The target was an archaeal RNA polymerase subunit H/Rpb5 C-terminal domain-containing protein.

Target sequence: MPEHEIKFNPLNHVLVPHHELVPIEMELEELSPWDLIRVDFDGTERLAKELLPKILITDPAIQALKEAEEREELLRAAEDDRDHPGLPAGWLADRVVKVTRPSPTAGLSVAYRLIVEGS

Starting antibody Fv, with heavy (HC) and light (LC) chains each numbered sequentially: VH: QVQLVQSGAEVKKPGSSVKVSCKASGGSFKKDAMSWVRQAPGQGLEYLGWIYPDSGFTKYNEKFKGRVTITADKSTSTAYMELSSLRSEDTAVYYCARIRLHVTGYIGSVYWGQGTMVTVSS VL: DVVMTQSPLSLPVTLGQPASISCRSSQSLVNRFGYTALYWFQQRPGQSPRRLIYKASSRDSGVPDRFSGSGSGTDFTLKISRVEAEDVGVYYCMQSLQLLFTFGQGTKLEIK

Modelled complex:
């Protein structure tokens, strides 16, 4: 699709897709319009993450997101808890990232990816 | 210090609507969720819905189906809850609450407004 | 929806004696990071709610150590080791595992 039509402009980051982490508690609601919610036999809803396209945790956009979220979390934890030990190892694996990019026809195009650790 | 100040008490007739404001000061308004909870006299807490002011995302309690609208104005750090088609059973204290969400899914600090009494009577 | 069920709903207690409040959720509140999304709130007469406990067992800043939370999965308990007059009020459990966040029915603690 039209990434080949986008010229790089070093002064304009609008050409780079925006990546944001979907909060865990919002995952079911955020993805419900895309028919990714399944109901188990006991009535429990789950997100069918196996159906999402994947993005590696080592991807530069994901690493930038990781660094920004970790910095923000440390600042918030300092307000709440003086001895914050940081985020648990692997906290970003199996999370959903929302990728937003300009679309000529819709204004914005939204896609979701599952963050995976490569092997 | 985070503070939430709500608009004053209101007396309304059945069939009308009410809009309660909640102005936040201190902390990061854009990154926290703002929620609305009510409590009828002698009753427990009842969650109406919430808004993420940064994205505008909202979630409503289906019990109020179509009668509740929650909005936020980032420039004034103010959240609003509007309840339409008022009934006598909507008489309650309405609270706003600011909720700090952590990336690992637990809630950090929770800050409550002082409450707004809404009385619905003819 | 995650249903939260408290017991008892009314709890008269003699000053200085312990109190115990139970909360049960309709599903496990442990998220994939091992955090338990269970909270206890206190509402004194005429006041806004105040959070006492987060992550099932962590006391909030300024909460006396006579308050303790315990439990895991679906069964949780708030204990007050020695009830004081200022503890009168209604206590609520709440879950944040999923939107919409939900409360238990409340437990009214009174001094008898």
């Amino acid at each position: 699709m039209p990434e080949h039509e986008i010229k790089f402009n070093p002064l304009n980051h609008v050409l780079v897709p925006h990546h944001e982490l979907v909060p865990i508690e919002m995952e079911l609601e955020e993805l419900s319009p895309w028919d990714l919610i399944r109901v188990d036999f006991d009535g429990t809803e789950r997100l069918a993450k196996e159906l999402l396209p994947k993005i590696l945790i080592t991807d530069p956009a994901i690493q930038a997101l990781k660094e920004a979220e970790e910095r923000e979390e440390l600042l918030r934890a300092a307000e709440d808890d003086r001895d914050h030990p940081g985020l648990p190892a692997g906290w970003l694996a199996d999370r959903v990232v929302k990728v937003t990019r300009p679309s000529p026809t819709a204004g914005l195009s939204v896609a979701y990816r599952l963050i995976v650790e490569g092997s | 210090q985070v503070q939430l100040v709500q608009s004053g008490a209101e007396v309304k007739k059945p069939g009308s609507s009410v809009k309660v404001s909640c102005k936040a000061s201190g902390g990061s308004f854009k990154k926290d969720a703002m929620s609305w909870v009510r409590q009828a006299p002698g009753q427990g807490l009842e969650y109406l819905g919430w808004i993420y002011p940064d994205s505008g995302f909202t979630k409503y309690n289906e019990k109020f189906k179509g009668r509740v609208t929650i909005t936020a104005d980032k420039s004034t750090s103010t959240a609003y809850m509007e309840l339409s088609s008022l009934r006598s059973e909507d008489t309650a204290v309405y609270y706003c609450a600011r909720i700090r969400l952590h990336v690992t899914g637990y809630i950090g600090s929770v800050y409550w407004g002082q409450g707004t009494m809404v009385t619905v009577s003819s | 929806d995650v249903v939260m069920t408290q017991s008892p709903l009314s709890l008269p207690v003699t000053l200085g004696q312990p109190a115990s409040i139970s909360c049960r959720s309709s599903q496990s509140l442990v998220n994939r990071f091992g955090y338990t999304a269970l909270y206890w709130f206190q509402q004194r007469p005429g006041q806004s709610p105040r959070r006492l406990i987060y992550k099932a067992s962590s006391r909030d800043s300024g909460v006396p150590d006579r308050f303790s939370g315990s439990g895991s999965g679906t069964d949780f308990t708030l204990k007050i080791s020695r009830v004081e007059a200022e503890d009168v009020g209604v206590y609520y459990c709440m879950q944040s595992l999923q939107l919409l966040f939900t409360f238990g029915q409340g437990t009214k603690l009174e001094i008898k």

All structures and binding effects described here were computed rather than measured.

## Mutant 1: LC Y35->G

With LC Y35->G included, the binder was predicted to underperform the starting sequence. The CDR-L1 tyrosine had only grazed target P88, yet with glycine the complex could not be placed reliably. So light a contact hardly explained the loss, and the side chain may also have supported its own loop. The edit was dropped.

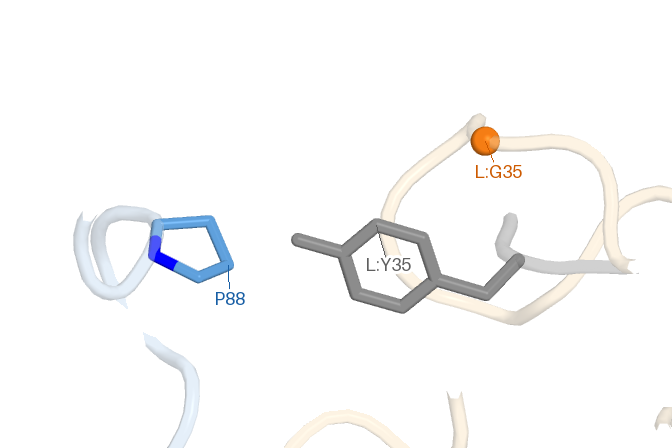
LC Y35->G near target P88, with the old side chain gray, the new one orange and target residues blue. Only one of the repeated predictions is pictured each time, with dashes for its possible hydrogen bonds; the text counts only contacts that most of the models share.

## Mutant 2: HC D54->K

The computed verdict on HC D54->K was an improved binder. The CDR-H2 aspartate had made no steady contact, whereas lysine lay against target E20. Elsewhere, HC K31 gained a salt bridge to target E69 and HC H102 packed against target D80, although HC R100 came close to the like-charged target R76. Exchanging a negative charge for a positive one probably suited this acidic surface. The mutant became the parent sequence.

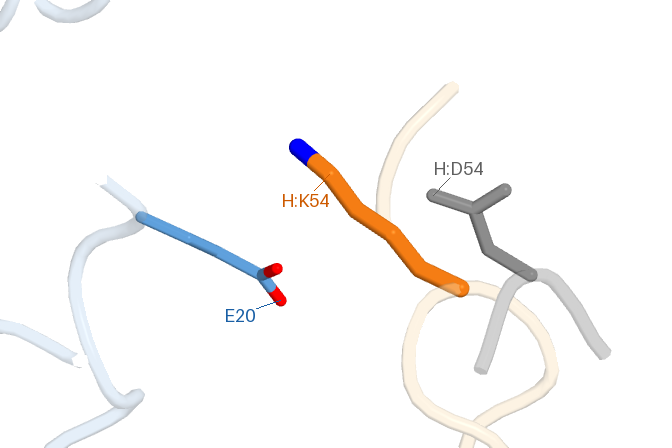
HC D54->K beside target E20.

## Mutant 3: HC G108->D

HC G108->D was expected to weaken binding severely. The CDR-H3 glycine had just brushed target D80, and the mutant gave no dependable binding geometry. Aspartate plausibly brought both bulk and negative charge too near that carboxylate. The parent sequence was retained.

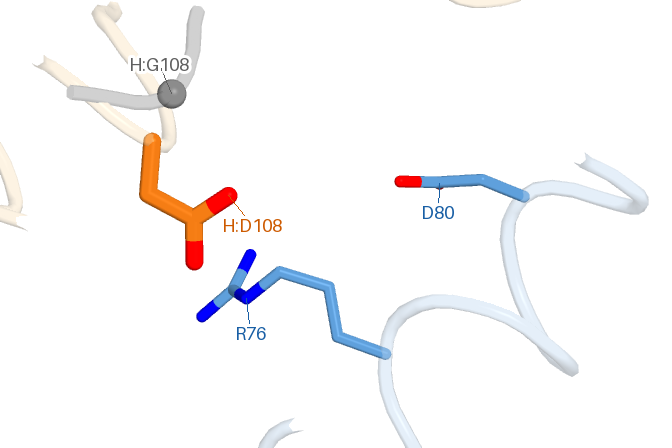
HC G108->D with target R76 and D80.

## Mutant 4: HC Y52->R

Predicted affinity for HC Y52->R was heavily compromised, and the edit was discarded. The CDR-H2 tyrosine had rested on target P23 and M26, while the arginine variant found no convincing fit. Proline and methionine offer good surfaces for an aromatic ring, which a flexible, charged side chain probably covered poorly.

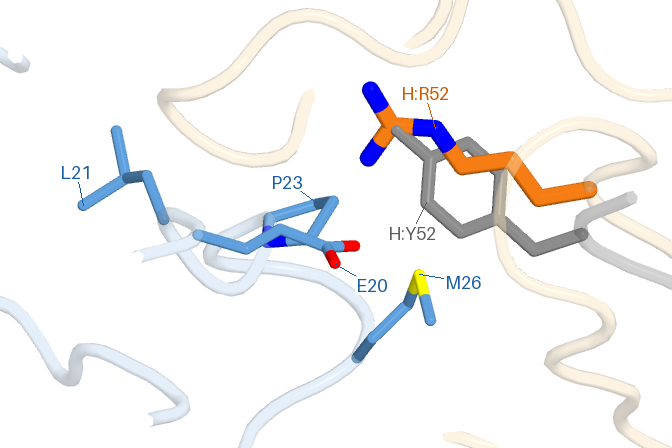
HC Y52->R laid onto the parent's pose, with target E20, L21, P23 and M26.

## Mutant 5: HC S55->W

When the binder took on HC S55->W, its modelled engagement was greatly impaired. The CDR-H2 serine had made glancing contact with target E20, M26 and K98. With tryptophan, the binding mode became uncertain, suggesting too little room for an indole ring. Serine was kept.

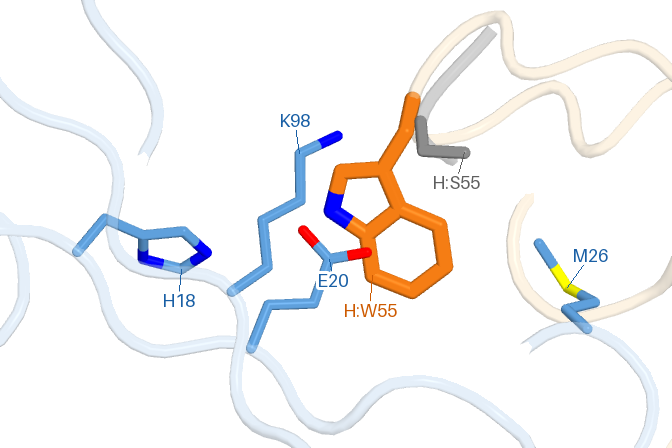
HC S55->W laid onto the parent's pose, with target H18, E20, M26 and K98.

## Mutant 6: LC Y35->N

Next came LC Y35->N, which sharply worsened predicted binding and was not kept. In this parent sequence the tyrosine skimmed target P85 and G86, and asparagine yielded no trustworthy complex. Together with the glycine result, this suggested a need for nonpolar bulk beside the target's proline-containing loop.

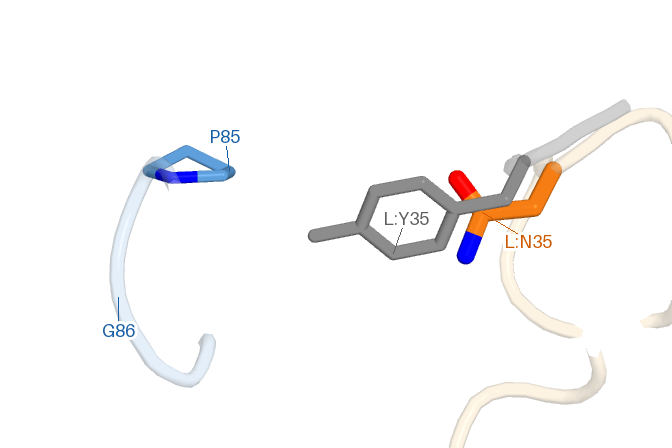
LC Y35->N laid onto the parent's pose, with target P85 and G86.

## Mutant 7: LC Y54->N + LC F101->M

With LC Y54->N + LC F101->M included, the binder was predicted to track the parent sequence closely. The framework tyrosine had packed against and hydrogen-bonded to target D81, and the CDR-L3 phenylalanine had leaned on target E25. Neither replacement held a steady contact, but HC S109 gained a backbone hydrogen bond to target D80. The lost contacts may have been dispensable, or offset by that gain. Neither edit was carried forward.

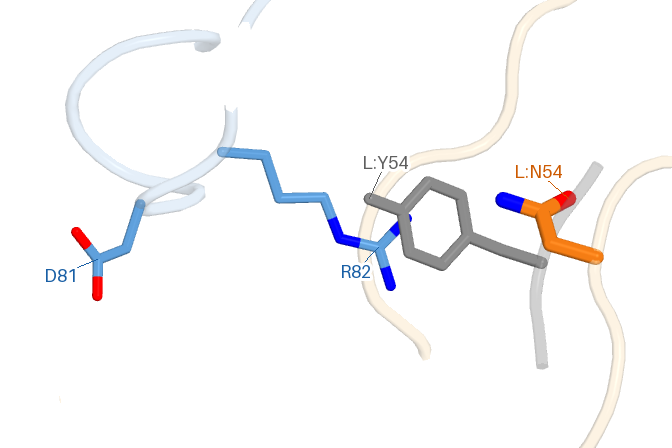
LC Y54->N with target D81 and R82.

## Mutant 8: HC L101->D

The computed verdict on HC L101->D was a badly impaired binder. The CDR-H3 leucine had packed against target P23, and no reliable arrangement emerged for aspartate. The edit probably traded nonpolar packing for a carboxylate that was costly to bury, particularly near target E25. Leucine stayed.

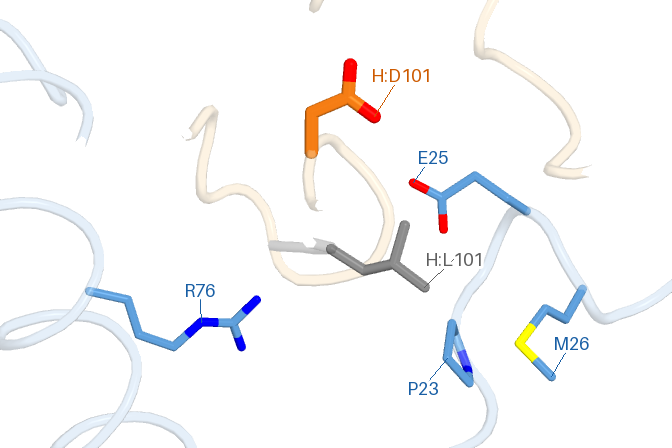
HC L101->D laid onto the parent's pose, with target P23, E25, M26 and R76.

## Mutant 9: HC F57->V

HC F57->V was expected to improve binding, and it joined HC D54->K in the parent sequence. The CDR-H2 phenylalanine had covered target M26, E29 and E30 on a helix, of which valine kept the glutamates. HC S109 gained a backbone hydrogen bond to target D80, and LC R51 bonded to that residue's backbone. Meanwhile, LC R32 lost its salt bridge to target E27, and LC L99 lost its contacts with target E25 and M26. The smaller side chain may have let the binder settle toward target D80, though these mixed changes gave no clear explanation.

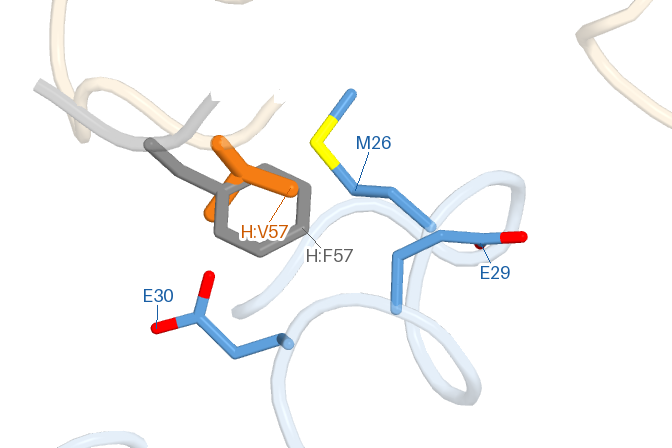
HC F57->V with target M26, E29 and E30.

## Mutant 10: HC G108->D

When the updated parent sequence took on HC G108->D, its modelled engagement was again greatly impaired. Glycine still lay at the edge of target D80, and aspartate left the complex poorly defined. Valine at HC 57 had apparently done nothing to accommodate it, and the edit was dropped.

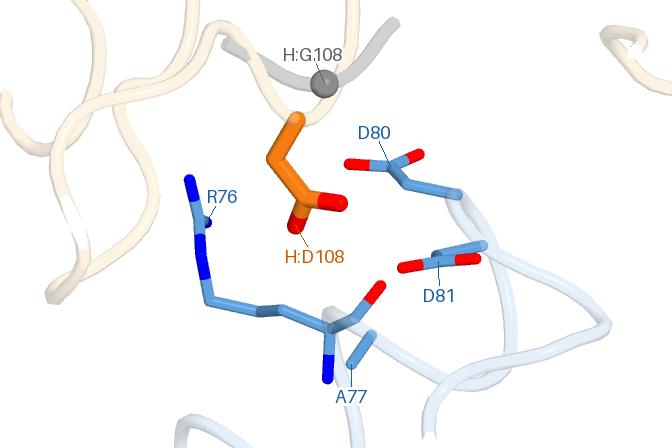
HC G108->D laid onto the parent's pose, with target R76, A77, D80 and D81.

## Mutant 11: HC S109->Y

Predicted affinity for HC S109->Y was compromised. The CDR-H3 serine had hydrogen-bonded to target D80 through both backbone and side chain, whereas tyrosine scarcely reached it. HC D32 also lost its salt bridge to target R76, and HC H102 its packing against target R76 and A77. The large ring probably could not put its hydroxyl where serine's had been, and may have displaced the loop. The parent sequence stood.

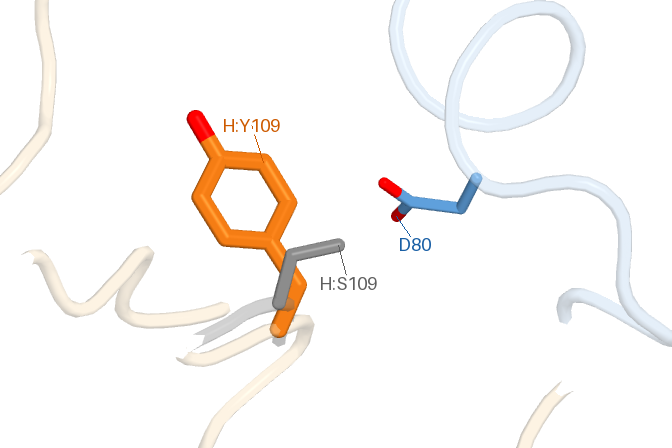
HC S109->Y beside target D80.

## Mutant 12: HC Y52->L + LC S58->R

The pair HC Y52->L + LC S58->R made predicted binding much worse and was discarded. The tyrosine had packed against target P23 and M26, and the CDR-L2 serine had lightly touched target D83. The mutant could not be positioned with confidence. Loss of the aromatic ring would fit the earlier result at HC 52, but the bulky LC arginine could equally have been responsible.

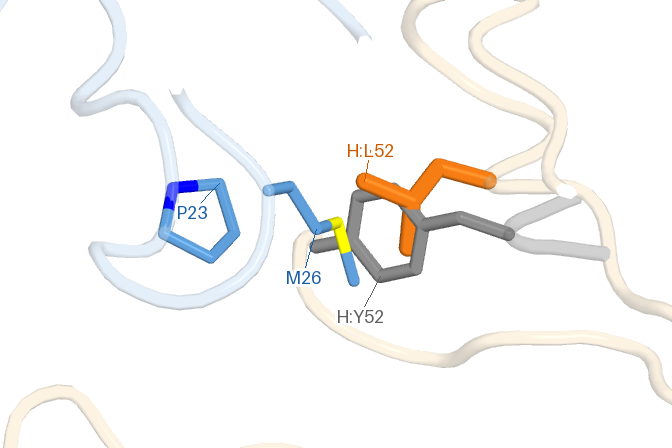
HC Y52->L with target P23 and M26.

## Mutant 13: HC D32->N

With HC D32->N included, the binder was predicted to underperform the parent sequence. The CDR-H1 aspartate had formed a salt bridge with target R76, while asparagine made no lasting contact. The bridge from HC K31 to target E69 also disappeared, as did the packing of HC H102 against target R76 and A77. Because asparagine is similar in size, the missing charge was the likely cause. Aspartate was retained.

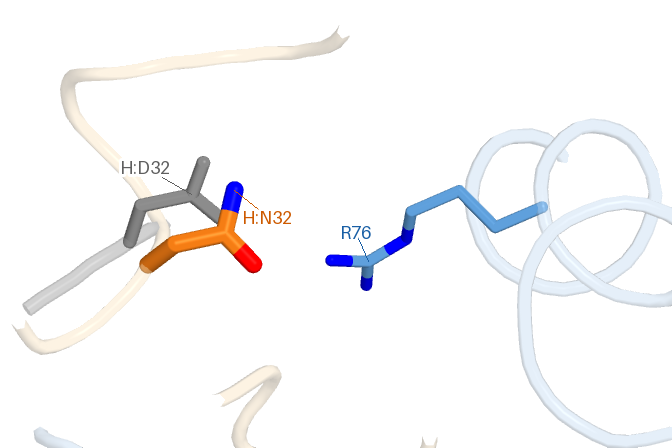
HC D32->N beside target R76.

## Mutant 14: HC T104->I + LC Y35->I

The computed verdict on HC T104->I + LC Y35->I was an improved binder, and both edits entered the parent sequence. The CDR-H3 threonine had rested on target P88, and the tyrosine had grazed target G86 and P88. Both isoleucines instead packed against target P85. HC V57 also reached target M26, and LC K55 bonded to the backbone of target D83. Packing was lost between HC K31 and target E72 and between HC V103 and target L87, along with the bond from LC R51 to target D80.

Branched hydrocarbon side chains plausibly suited the proline ring, supplying nonpolar bulk that glycine and asparagine had lacked at LC 35. Neither edit was tested alone, so neither could be credited separately.

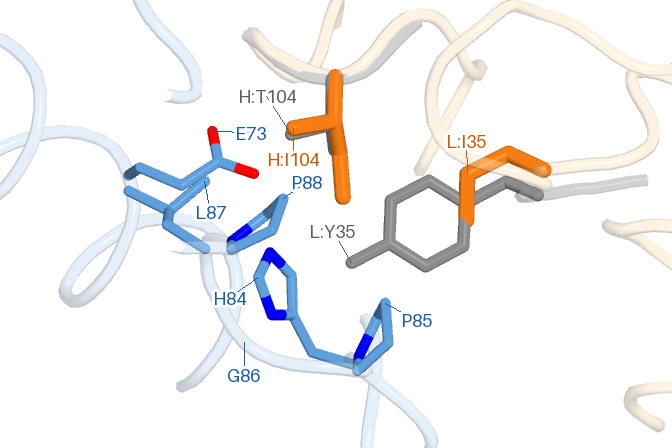
HC T104->I + LC Y35->I with target E73 and the loop from H84 to P88.

## Mutant 15: HC G108->D

On this parent sequence, HC G108->D was once more expected to weaken binding severely. Glycine's faint contact with target D80 again gave way to an unresolved binding mode. The same result in three backgrounds pointed to a local constraint, although size, charge and backbone flexibility could not be separated. Glycine stayed.

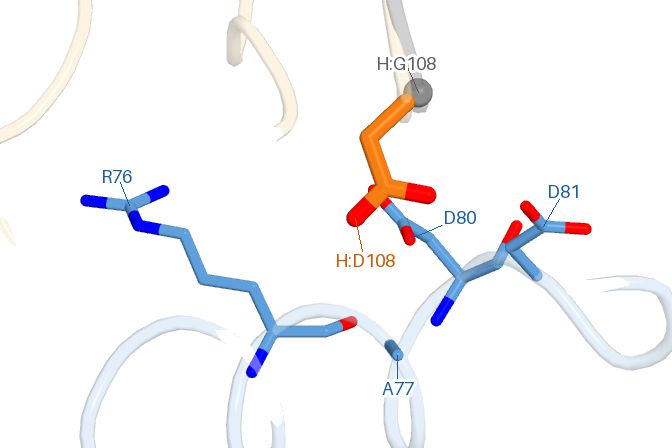
HC G108->D laid onto the parent's pose, with target R76, A77, D80 and D81.

## Mutant 16: HC R100->Y

Predicted affinity for HC R100->Y was essentially unaltered. The CDR-H3 arginine had bridged to target E79 while pressing against the like-charged target R76. Tyrosine kept that packing and hydrogen-bonded to target E73. HC K30 and HC K31 lost salt bridges to target E72, and HC H102 lost packing against target R76. In return, HC K31 packed against target E72, and HC V103 against target E69 and L87. Gains and losses apparently balanced, and the edit was not adopted.

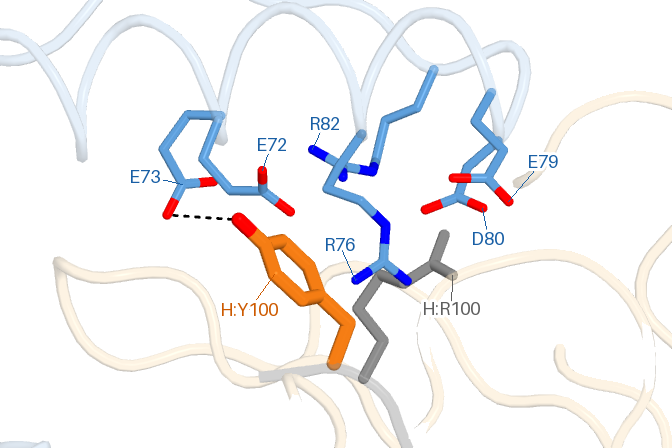
HC R100->Y with target E72, E73, R76, E79, D80 and R82.

## The resulting design

Mutant 14 ranked best, carrying HC D54->K + HC F57->V + HC T104->I + LC Y35->I. It was predicted to bind far better than the start, with moderate confidence in its modelled interface.

Final sequence: VH: QVQLVQSGAEVKKPGSSVKVSCKASGGSFKKDAMSWVRQAPGQGLEYLGWIYPKSGVTKYNEKFKGRVTITADKSTSTAYMELSSLRSEDTAVYYCARIRLHVIGYIGSVYWGQGTMVTVSS VL: DVVMTQSPLSLPVTLGQPASISCRSSQSLVNRFGITALYWFQQRPGQSPRRLIYKASSRDSGVPDRFSGSGSGTDFTLKISRVEAEDVGVYYCMQSLQLLFTFGQGTKLEIK

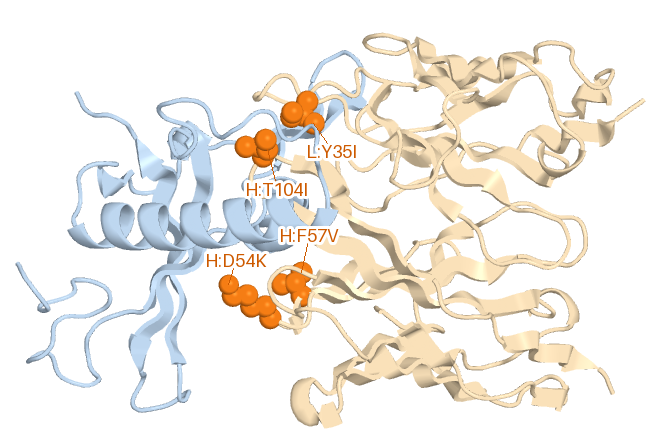
The final complex, with the target pale blue, the binder pale orange and side chains that differ from the start as orange spheres.

## What the predictions favored

The predictions favored positive and hydrogen-bonding groups facing the target's acidic residues. HC K30 and HC K31 met target E72, HC K59 met target E29, LC R32 met target E27 and D94, and lysine outranked aspartate at HC 54. HC H102 and the small HC S109 bonded to target D80. Near target R76, however, aspartate was preferred to asparagine at HC 32, although its salt bridge was not among the final contacts.

Nonpolar patches called for side chains of matching shape: aromatic HC W50 and HC Y52 with compact HC V57 around target M26, LC F33 and HC V103 against target W91, and the paired isoleucines at HC 104 and LC 35 against target P85. The predictions disfavored aspartate at HC 101 or HC 108, large rings at HC 55 or HC 109, arginine at HC 52, and glycine or asparagine at LC 35.